Substitutions in a minibinder against an Acidianus exosome protein

The starting design was a 63-residue minibinder that rested its second and third helices against the beta strands of an exosome protein from Acidianus. All structures and binding effects described here came from computational prediction, and none was measured.

Target sequence: MKVSSISILVFCYETEDYDKIINAINLFFKDFMDYITVSKNSVDGHYGDKIVLIKYEIKGKIAEKLFSYILSNLDRADLLYFISTIDDRLEKSKIHMRIDKQKFLSEQKLSLRDSDDIIKIIISSVGGTKIVKKELNDLVNRNLHT

Starting design: MKTLEEKTEIVYEALKERGVSFDFGSGSPEENRKETKRQLEKLIEVLGDEEDLAEFLIDNFSN

Co-folded model of the target and the binder:
Amino acid sequence: MKVSSISILVFCYETEDYDKIINAINLFFKDFMDYITVSKNSVDGHYGDKIVLIKYEIKGKIAEKLFSYILSNLDRADLLYFISTIDDRLEKSKIHMRIDKQKFLSEQKLSLRDSDDIIKIIISSVGGTKIVKKELNDLVNRNLHT
Amino acid sequence: MKTLEEKTEIVYEALKERGVSFDFGSGSPEENRKETKRQLEKLIEVLGDEEDLAEFLIDNFSN
Repeated sequence: MKVSSISILVFCYETEDYDKIINAINLFFKDFMDYITVSKNSVDGHYGDKIVLIKYEIKGKIAEKLFSYILSNLDRADLLYFISTIDDRLEKSKIHMRIDKQKFLSEQKLSLRDSDDIIKIIISSVGGTKIVKKELNDLVNRNLHT
Repeated sequence: MKTLEEKTEIVYEALKERGVSFDFGSGSPEENRKETKRQLEKLIEVLGDEEDLAEFLIDNFSN
């Protein structure tokens, strides 16, 4: 599957430890950090609380390796859930994954979560939606057999 | 190519359609709308893609 870029998005709320979030992400993705651009800005939230948006972005051929790394770190139940809901995860040529933020911060574990307060991973692929869906199905199935 | 203002409007309307709003305690709805758009511009500069930003905000702020 051809991947052009990956973006990892997370909010840091006013009550949260920014360094804890950054350190957790940097540790989990340590082998890729030389290829990642980190950016951030802060805004007021729904109730006036200050919130920081953090983006990790990777482009080029290394992004394909990062996507393989992400898939290899999801357990079998999550991989099966992801593929069974694939139509809800694909928009155009982009794959959207929602990761349990608090579980990631506490356990260094990727777990899928379909509610609020998530880490969002957006994988930008090359090709039409039908081709991306087929190739994603093939890739996920290979990961299920390991 | 869309301008920053056009991208901001797209995000603002997507949030409004989904019932996601920001309240800055301003004296009027117009002043609050202007401040909301100003804040959204800051996020668009980080993310770059207005549809991705709108979905991320909806993911985090919808009930």

In the binder's second helix, Q39, K42, L43 and V46 lay along target residues K40 to D44 and nearby L53. Binder L47, in the following loop, touched target L9. From the third helix, F56, L57, N60 and F61 gathered around target F11, while the binder's acidic D49, E51, D52, E55 and D59 formed salt bridges with target K92, K94, R98 and K120. Each new design was compared with the working design, the best one so far, and substitution positions always refer to the binder.

The first design changed V to Q at position 46, D to F at position 52 and L to F at position 57, and predicted binding was reduced. No reliable placement emerged. V46 had touched target K40, N41 and L53, D52 had paired with target K94, and L57 had met target F11. Lost charge pairing or added bulk could have been responsible, but the effects could not be separated.

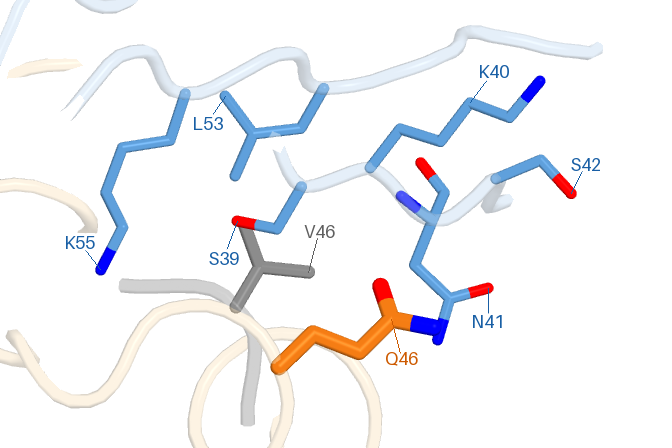
V to Q at position 46, overlaid on the earlier pose near target K40, N41, L53 and K55, with the old side chain gray, the new one orange and target residues blue. Only one of the repeated predictions is pictured each time, with dashes for its possible hydrogen bonds; the text follows the consensus of the predictions, so the two can differ.

With D to Y at position 49 and F to E at position 56, the modelled interaction got weaker and the pose was uncertain. D49 had formed a salt bridge with target K94, which tyrosine cannot do. F56 had covered target L9, V10, F11 and L53, a nonpolar patch where burying a glutamate would probably be costly.

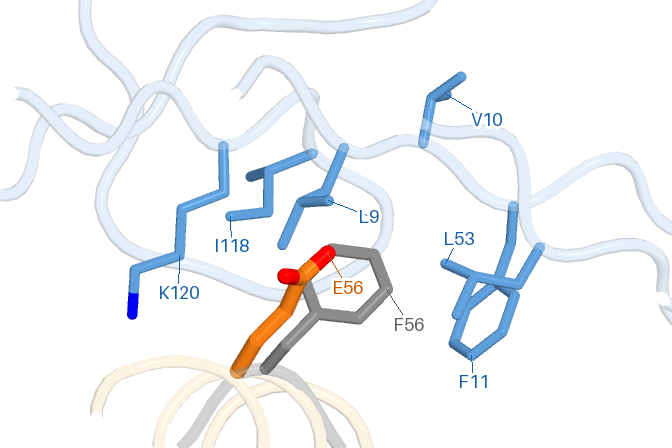
F to E at position 56, overlaid on the earlier pose near target L9, F11, L53 and K120.

A single substitution, D to F at position 59, reduced predicted binding. The aspartate, in the third helix, had paired with target R98 and K120 and touched I118. Phenylalanine offers these basic residues neither charge nor hydrogen bonds, a possible explanation, although the new pose was too doubtful to confirm it.

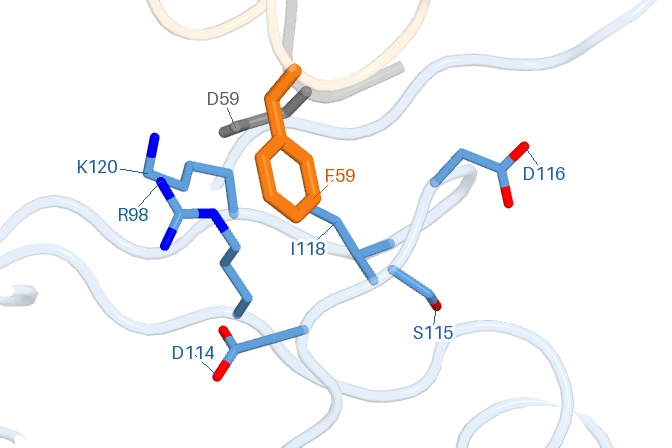
D to F at position 59, with target R98, I118 and K120.

Changing Q to R at position 39 and D to E at position 49 weakened the modelled interaction, leaving no trustworthy pose. Q39 had touched target V43 and hydrogen-bonded to the backbone of D44, and D49 had paired with target K94. Both replacements are longer and may have fitted those contacts less well.

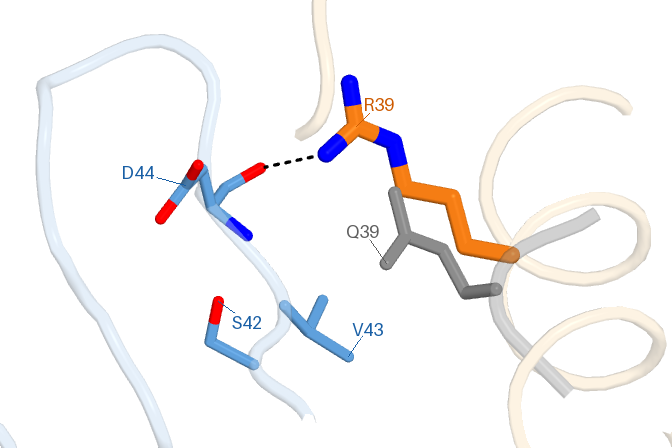
Q to R at position 39, with target S42, V43 and D44.

The next design had S to L at position 21 and V to N at position 46. Predicted binding was reduced, and the binder found no dependable position. S21, in a loop, had made no lasting target contact. Asparagine put a polar group where valine had met target L53, though an indirect effect of position 21 remained possible.

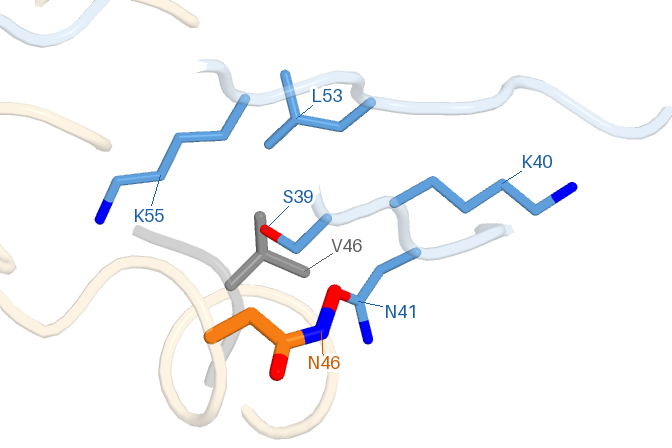
V to N at position 46, overlaid on the earlier pose near target K40, N41, L53 and K55.

Combining F to L at position 56 with D to Y at position 59 improved predicted binding. The smaller L56 kept contact with target F11 and K120 but no longer reached L9, V10 or L53. Y59 gave up the aspartate's salt bridges, lay against target R98, D114 and S115, and hydrogen-bonded to the D114 backbone. Binder E55 gained a salt bridge with target R98, and binder F24 reached target G45. The third helix may have settled more comfortably, but neither substitution could be credited alone. This became the working design.

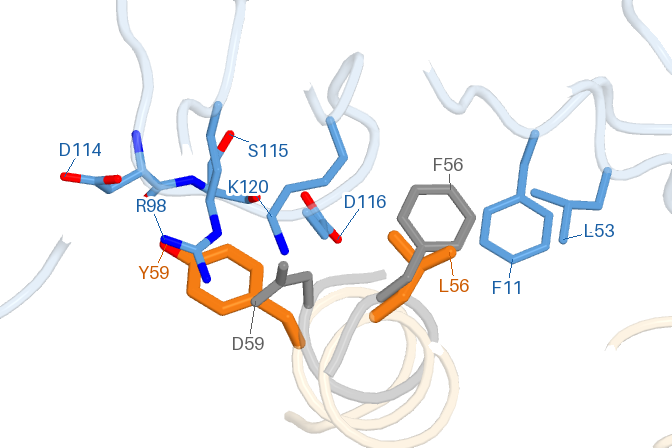
F to L at position 56 and D to Y at position 59, with target F11, R98, D114, S115 and K120.

After D to T at position 23, K to T at position 42 and Y to L at position 59, the modelled interaction got much weaker. The complex could not be placed reliably. Binder D23 had only grazed the target, but K42 had touched target N41 and hydrogen-bonded to the backbone of S42. Threonine is much shorter than lysine, and leucine lacks the hydroxyl with which Y59 presumably reached target D114.

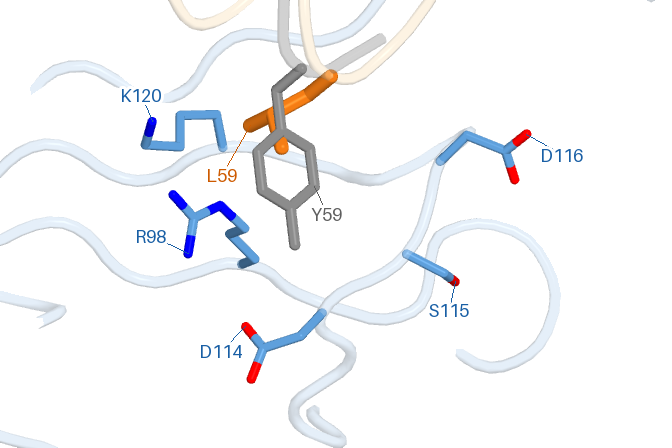
Y to L at position 59, with target R98, D114 and S115.

Changing only D to I at position 52 reduced predicted binding. Isoleucine kept the contact with target I122 but lost the salt bridge with K94. Binder D49 also lost its bridge to that lysine, and binder L56 parted from target K120, while binder N60 gained a hydrogen bond to target Y13. This suggested that charge suited position 52 better than extra nonpolar surface.

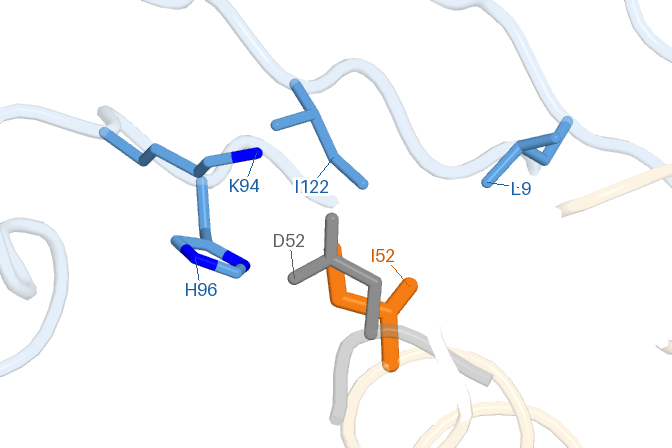
D to I at position 52, with target K94, H96 and I122.

Three substitutions in the third helix, E to L at position 55, L to F at position 56 and N to K at position 60, greatly reduced predicted binding and left the pose unresolved. E55 had paired with target R98 and K120, while L56 and N60 had both touched target F11. Removing an acid and adding a lysine probably suited this basic region poorly, and the contribution of restoring F56 was unknown.

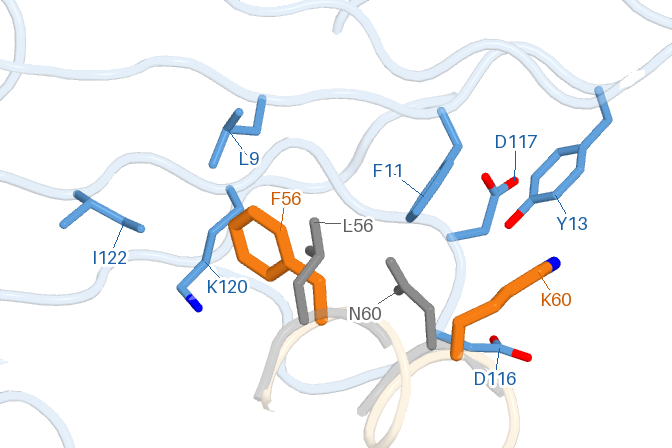
L to F at position 56 and N to K at position 60, overlaid on the earlier pose near target F11, Y13 and K120.

Predicted binding also fell sharply with K to R at position 42 and E to R at position 55. The first preserved the charge beside target N41 and S42. The second reversed it opposite target R98 and K120, making repulsion a plausible cause, though there was no credible pose to inspect.

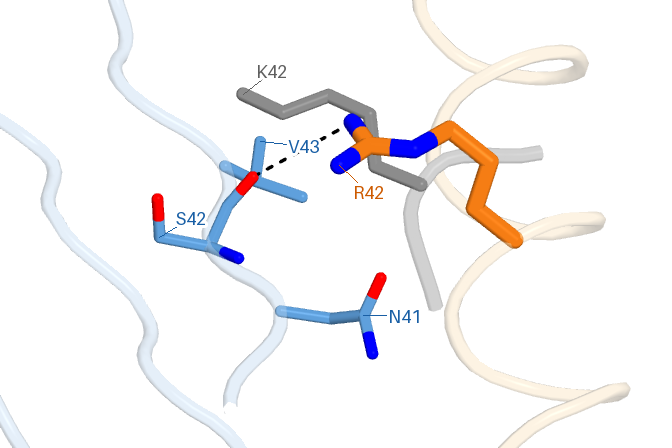
K to R at position 42, with target N41, S42 and V43.

Pairing K to R at position 42 with Y to N at position 59 made the modelled interaction much weaker, again without a settled pose. Asparagine lacks both tyrosine's reach toward target D114 and aspartate's charge for target R98. Arginine could also have disturbed the hydrogen bond to target S42, but it was never tested alone.

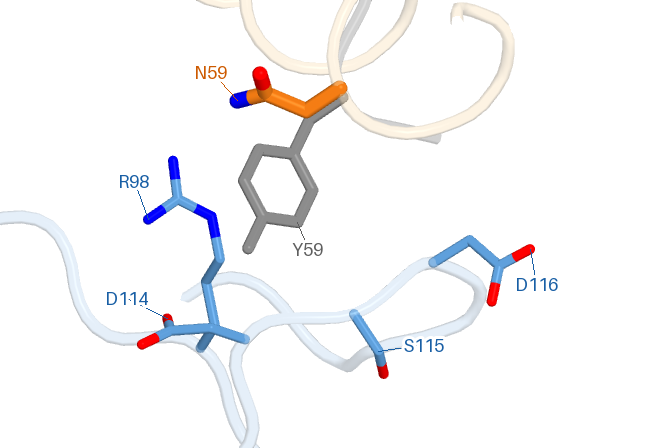
Y to N at position 59, overlaid on the earlier pose near target R98, D114 and S115.

Another design carried L to M at position 43, Y to L at position 59 and N to D at position 60. Predicted binding was greatly reduced, and placement was uncertain. L43 had rested against target V43 and L53, and Y59 had bonded to target D114. Besides altering those contacts, the design put a negative charge where N60 had met target F11, close to the target's acidic D116 and D117.

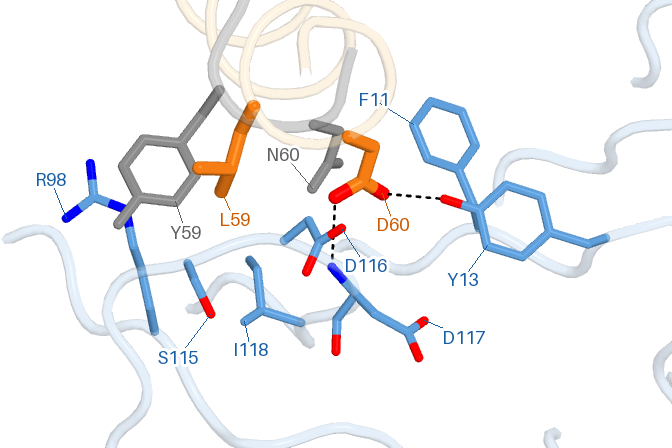
Y to L at position 59 and N to D at position 60, with target F11, R98, D116 and D117.

The modelled interaction got much weaker with L to Y at position 47 and F to I at position 61. L47 had touched target L9, and F61 had lain against the rings of target F11 and Y13. Tyrosine may have crowded the first site, or isoleucine covered too little of the second; the pose was too unreliable to tell.

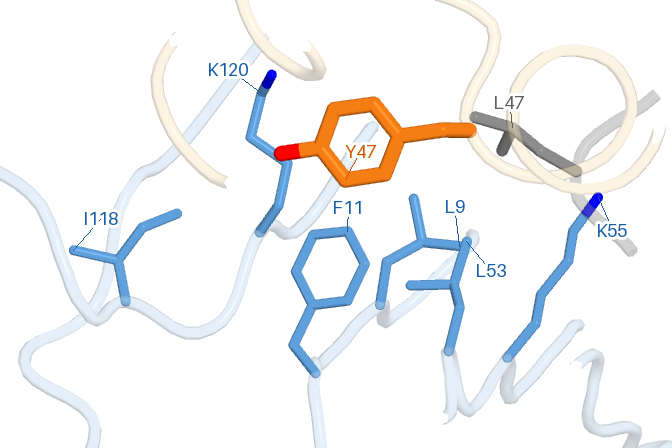
L to Y at position 47, with target L9, F11, L53 and K55.

On its own, L to E at position 47 greatly reduced predicted binding. The glutamate still touched target L9 and made a backbone hydrogen bond to target K55, but formed no salt bridge. In this setting, an unpaired charge beside a nonpolar residue may have been the cost.

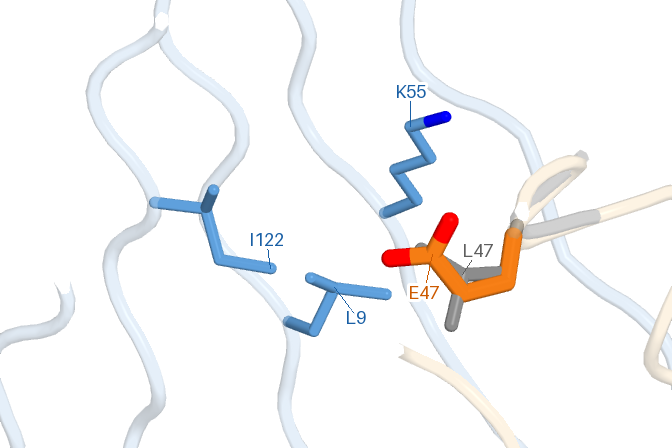
L to E at position 47, with target L9, K55 and I122.

Substituting L to S at position 43 caused a large drop in predicted binding, with no convincing pose. Leucine had reached from the second helix to target V43 and L53. Small, polar serine probably left that surface uncovered and may also have destabilized the helix.

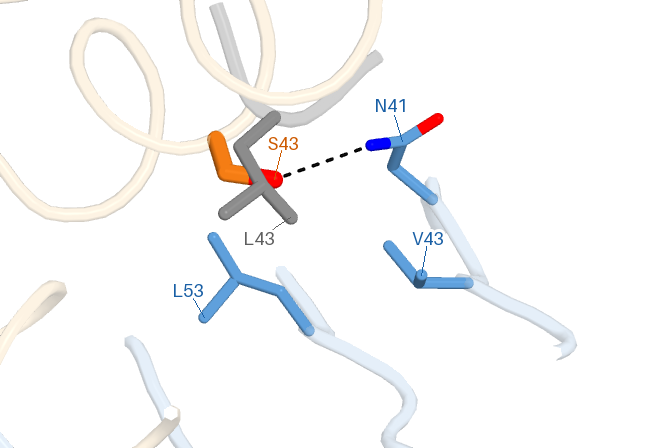
L to S at position 43, with target N41, V43 and L53.

With I to L at position 44, L to E at position 47 and Y to D at position 59, the modelled interaction got stronger. Neither residue at position 44 held a lasting target contact. This time E47 left target L9 and formed a salt bridge with K55, while binder L56 took up contact with target L9. The restored D59 touched target R98 and paired with K120, and binder N60 bonded to the backbone of target I118. Binder E55 lost its salt bridges, and V46 exchanged its hydrogen bond to target K55 for close contact. Since E47 alone had lowered predicted binding, its effect apparently depended on the accompanying substitutions. All three were carried into the working design.

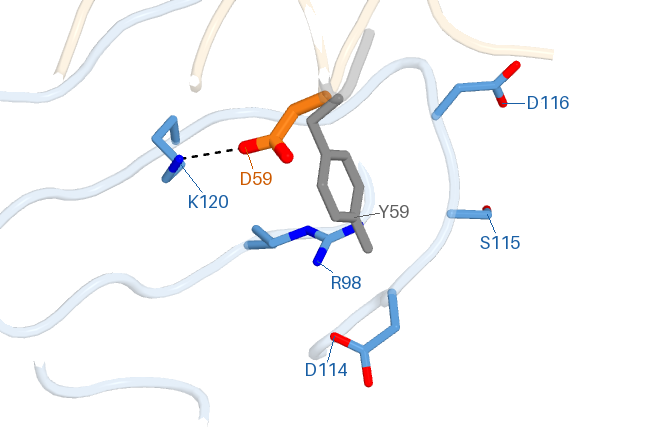
Y to D at position 59, with target R98, D114, S115 and K120.

Changing D to E at position 23 improved predicted binding. Neither form of this loop residue made steady contact with the target. Elsewhere, binder D59 gained a backbone-to-backbone hydrogen bond with target D116, but the contacts did not explain how the substitution helped. E23 was kept in the working design.

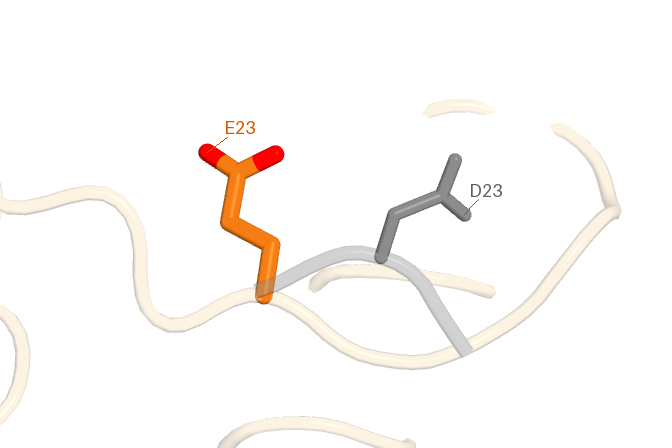
D to E at position 23, with no target residue close enough to be drawn.

Predicted binding was essentially unchanged by G to N at position 19, another loop position without a steady target contact. Binder D59 lost its bond to target D116 and its contact with I118, suggesting that these were not decisive. The substitution was not kept.

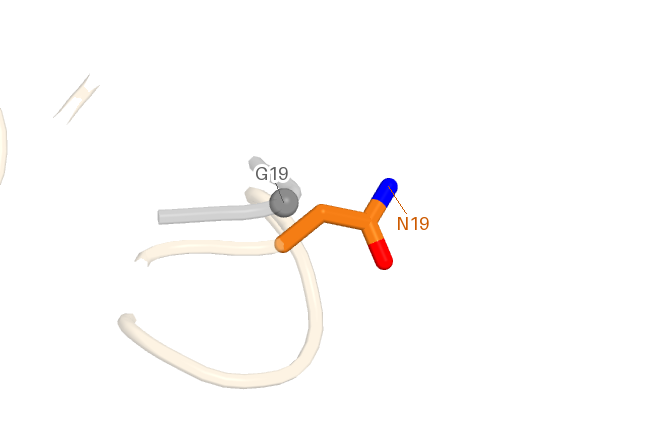
G to N at position 19, with no target residue close enough to be drawn.

Making V to D at position 46, F to N at position 61 and S to T at position 62 greatly weakened the modelled interaction, and no reliable pose remained. V46 had touched target K40, N41, L53 and K55, and F61 had covered target F11, Y13 and I51, whereas S62 had only brushed target D116. Turning the valine and phenylalanine polar was the likelier cause.

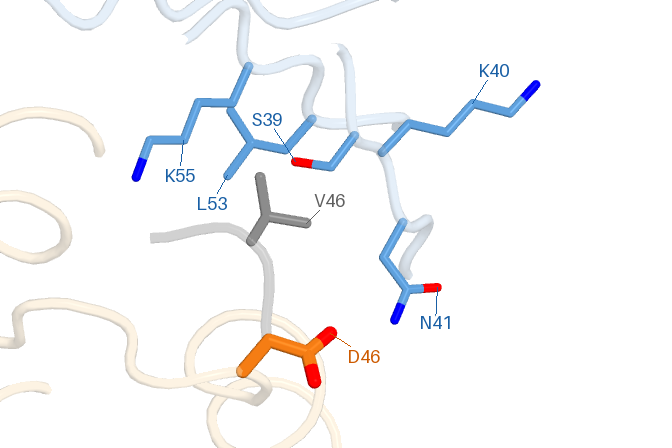
V to D at position 46, overlaid on the earlier pose near target K40, N41, L53 and K55.

The best design overall was the one that introduced E23. It had a confidently modelled interface and far better predicted binding than the start. It differed by D to E at position 23, I to L at position 44, L to E at position 47 and F to L at position 56, with position 59 back at aspartate.

Final design: MKTLEEKTEIVYEALKERGVSFEFGSGSPEENRKETKRQLEKLLEVEGDEEDLAELLIDNFSN

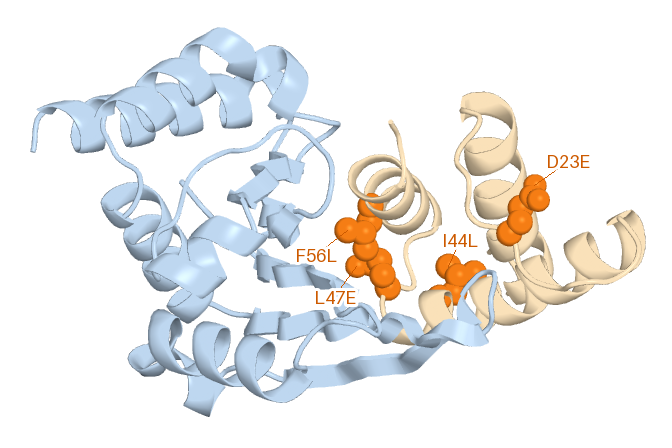
The whole final complex, with the target pale blue, the binder pale orange and side chains that differ from the start as orange spheres.

The predictions favored a nonpolar center on this target: binder L43 and V46 over target V43 and L53, and binder L56, L57 and F61 around target F11. Binder Q39, K42 and N60 added hydrogen bonds to the target backbone. Polar replacements in the center accompanied weaker predicted binding, although only the one at position 43 was tested alone.

Around that center, the predictions favored acidic binder side chains facing basic target residues: D49 and D52 at K94, E51 at K92, E55 at R98, and D59 at R98 and K120. Position 59 also accepted tyrosine alongside L56, and glutamate at position 47 was favored only in the combination where it paired with target K55. They argued against shrinking L43 to serine, exchanging D52 for isoleucine or D59 for phenylalanine and, less directly, placing positive charge opposite target R98 and K120.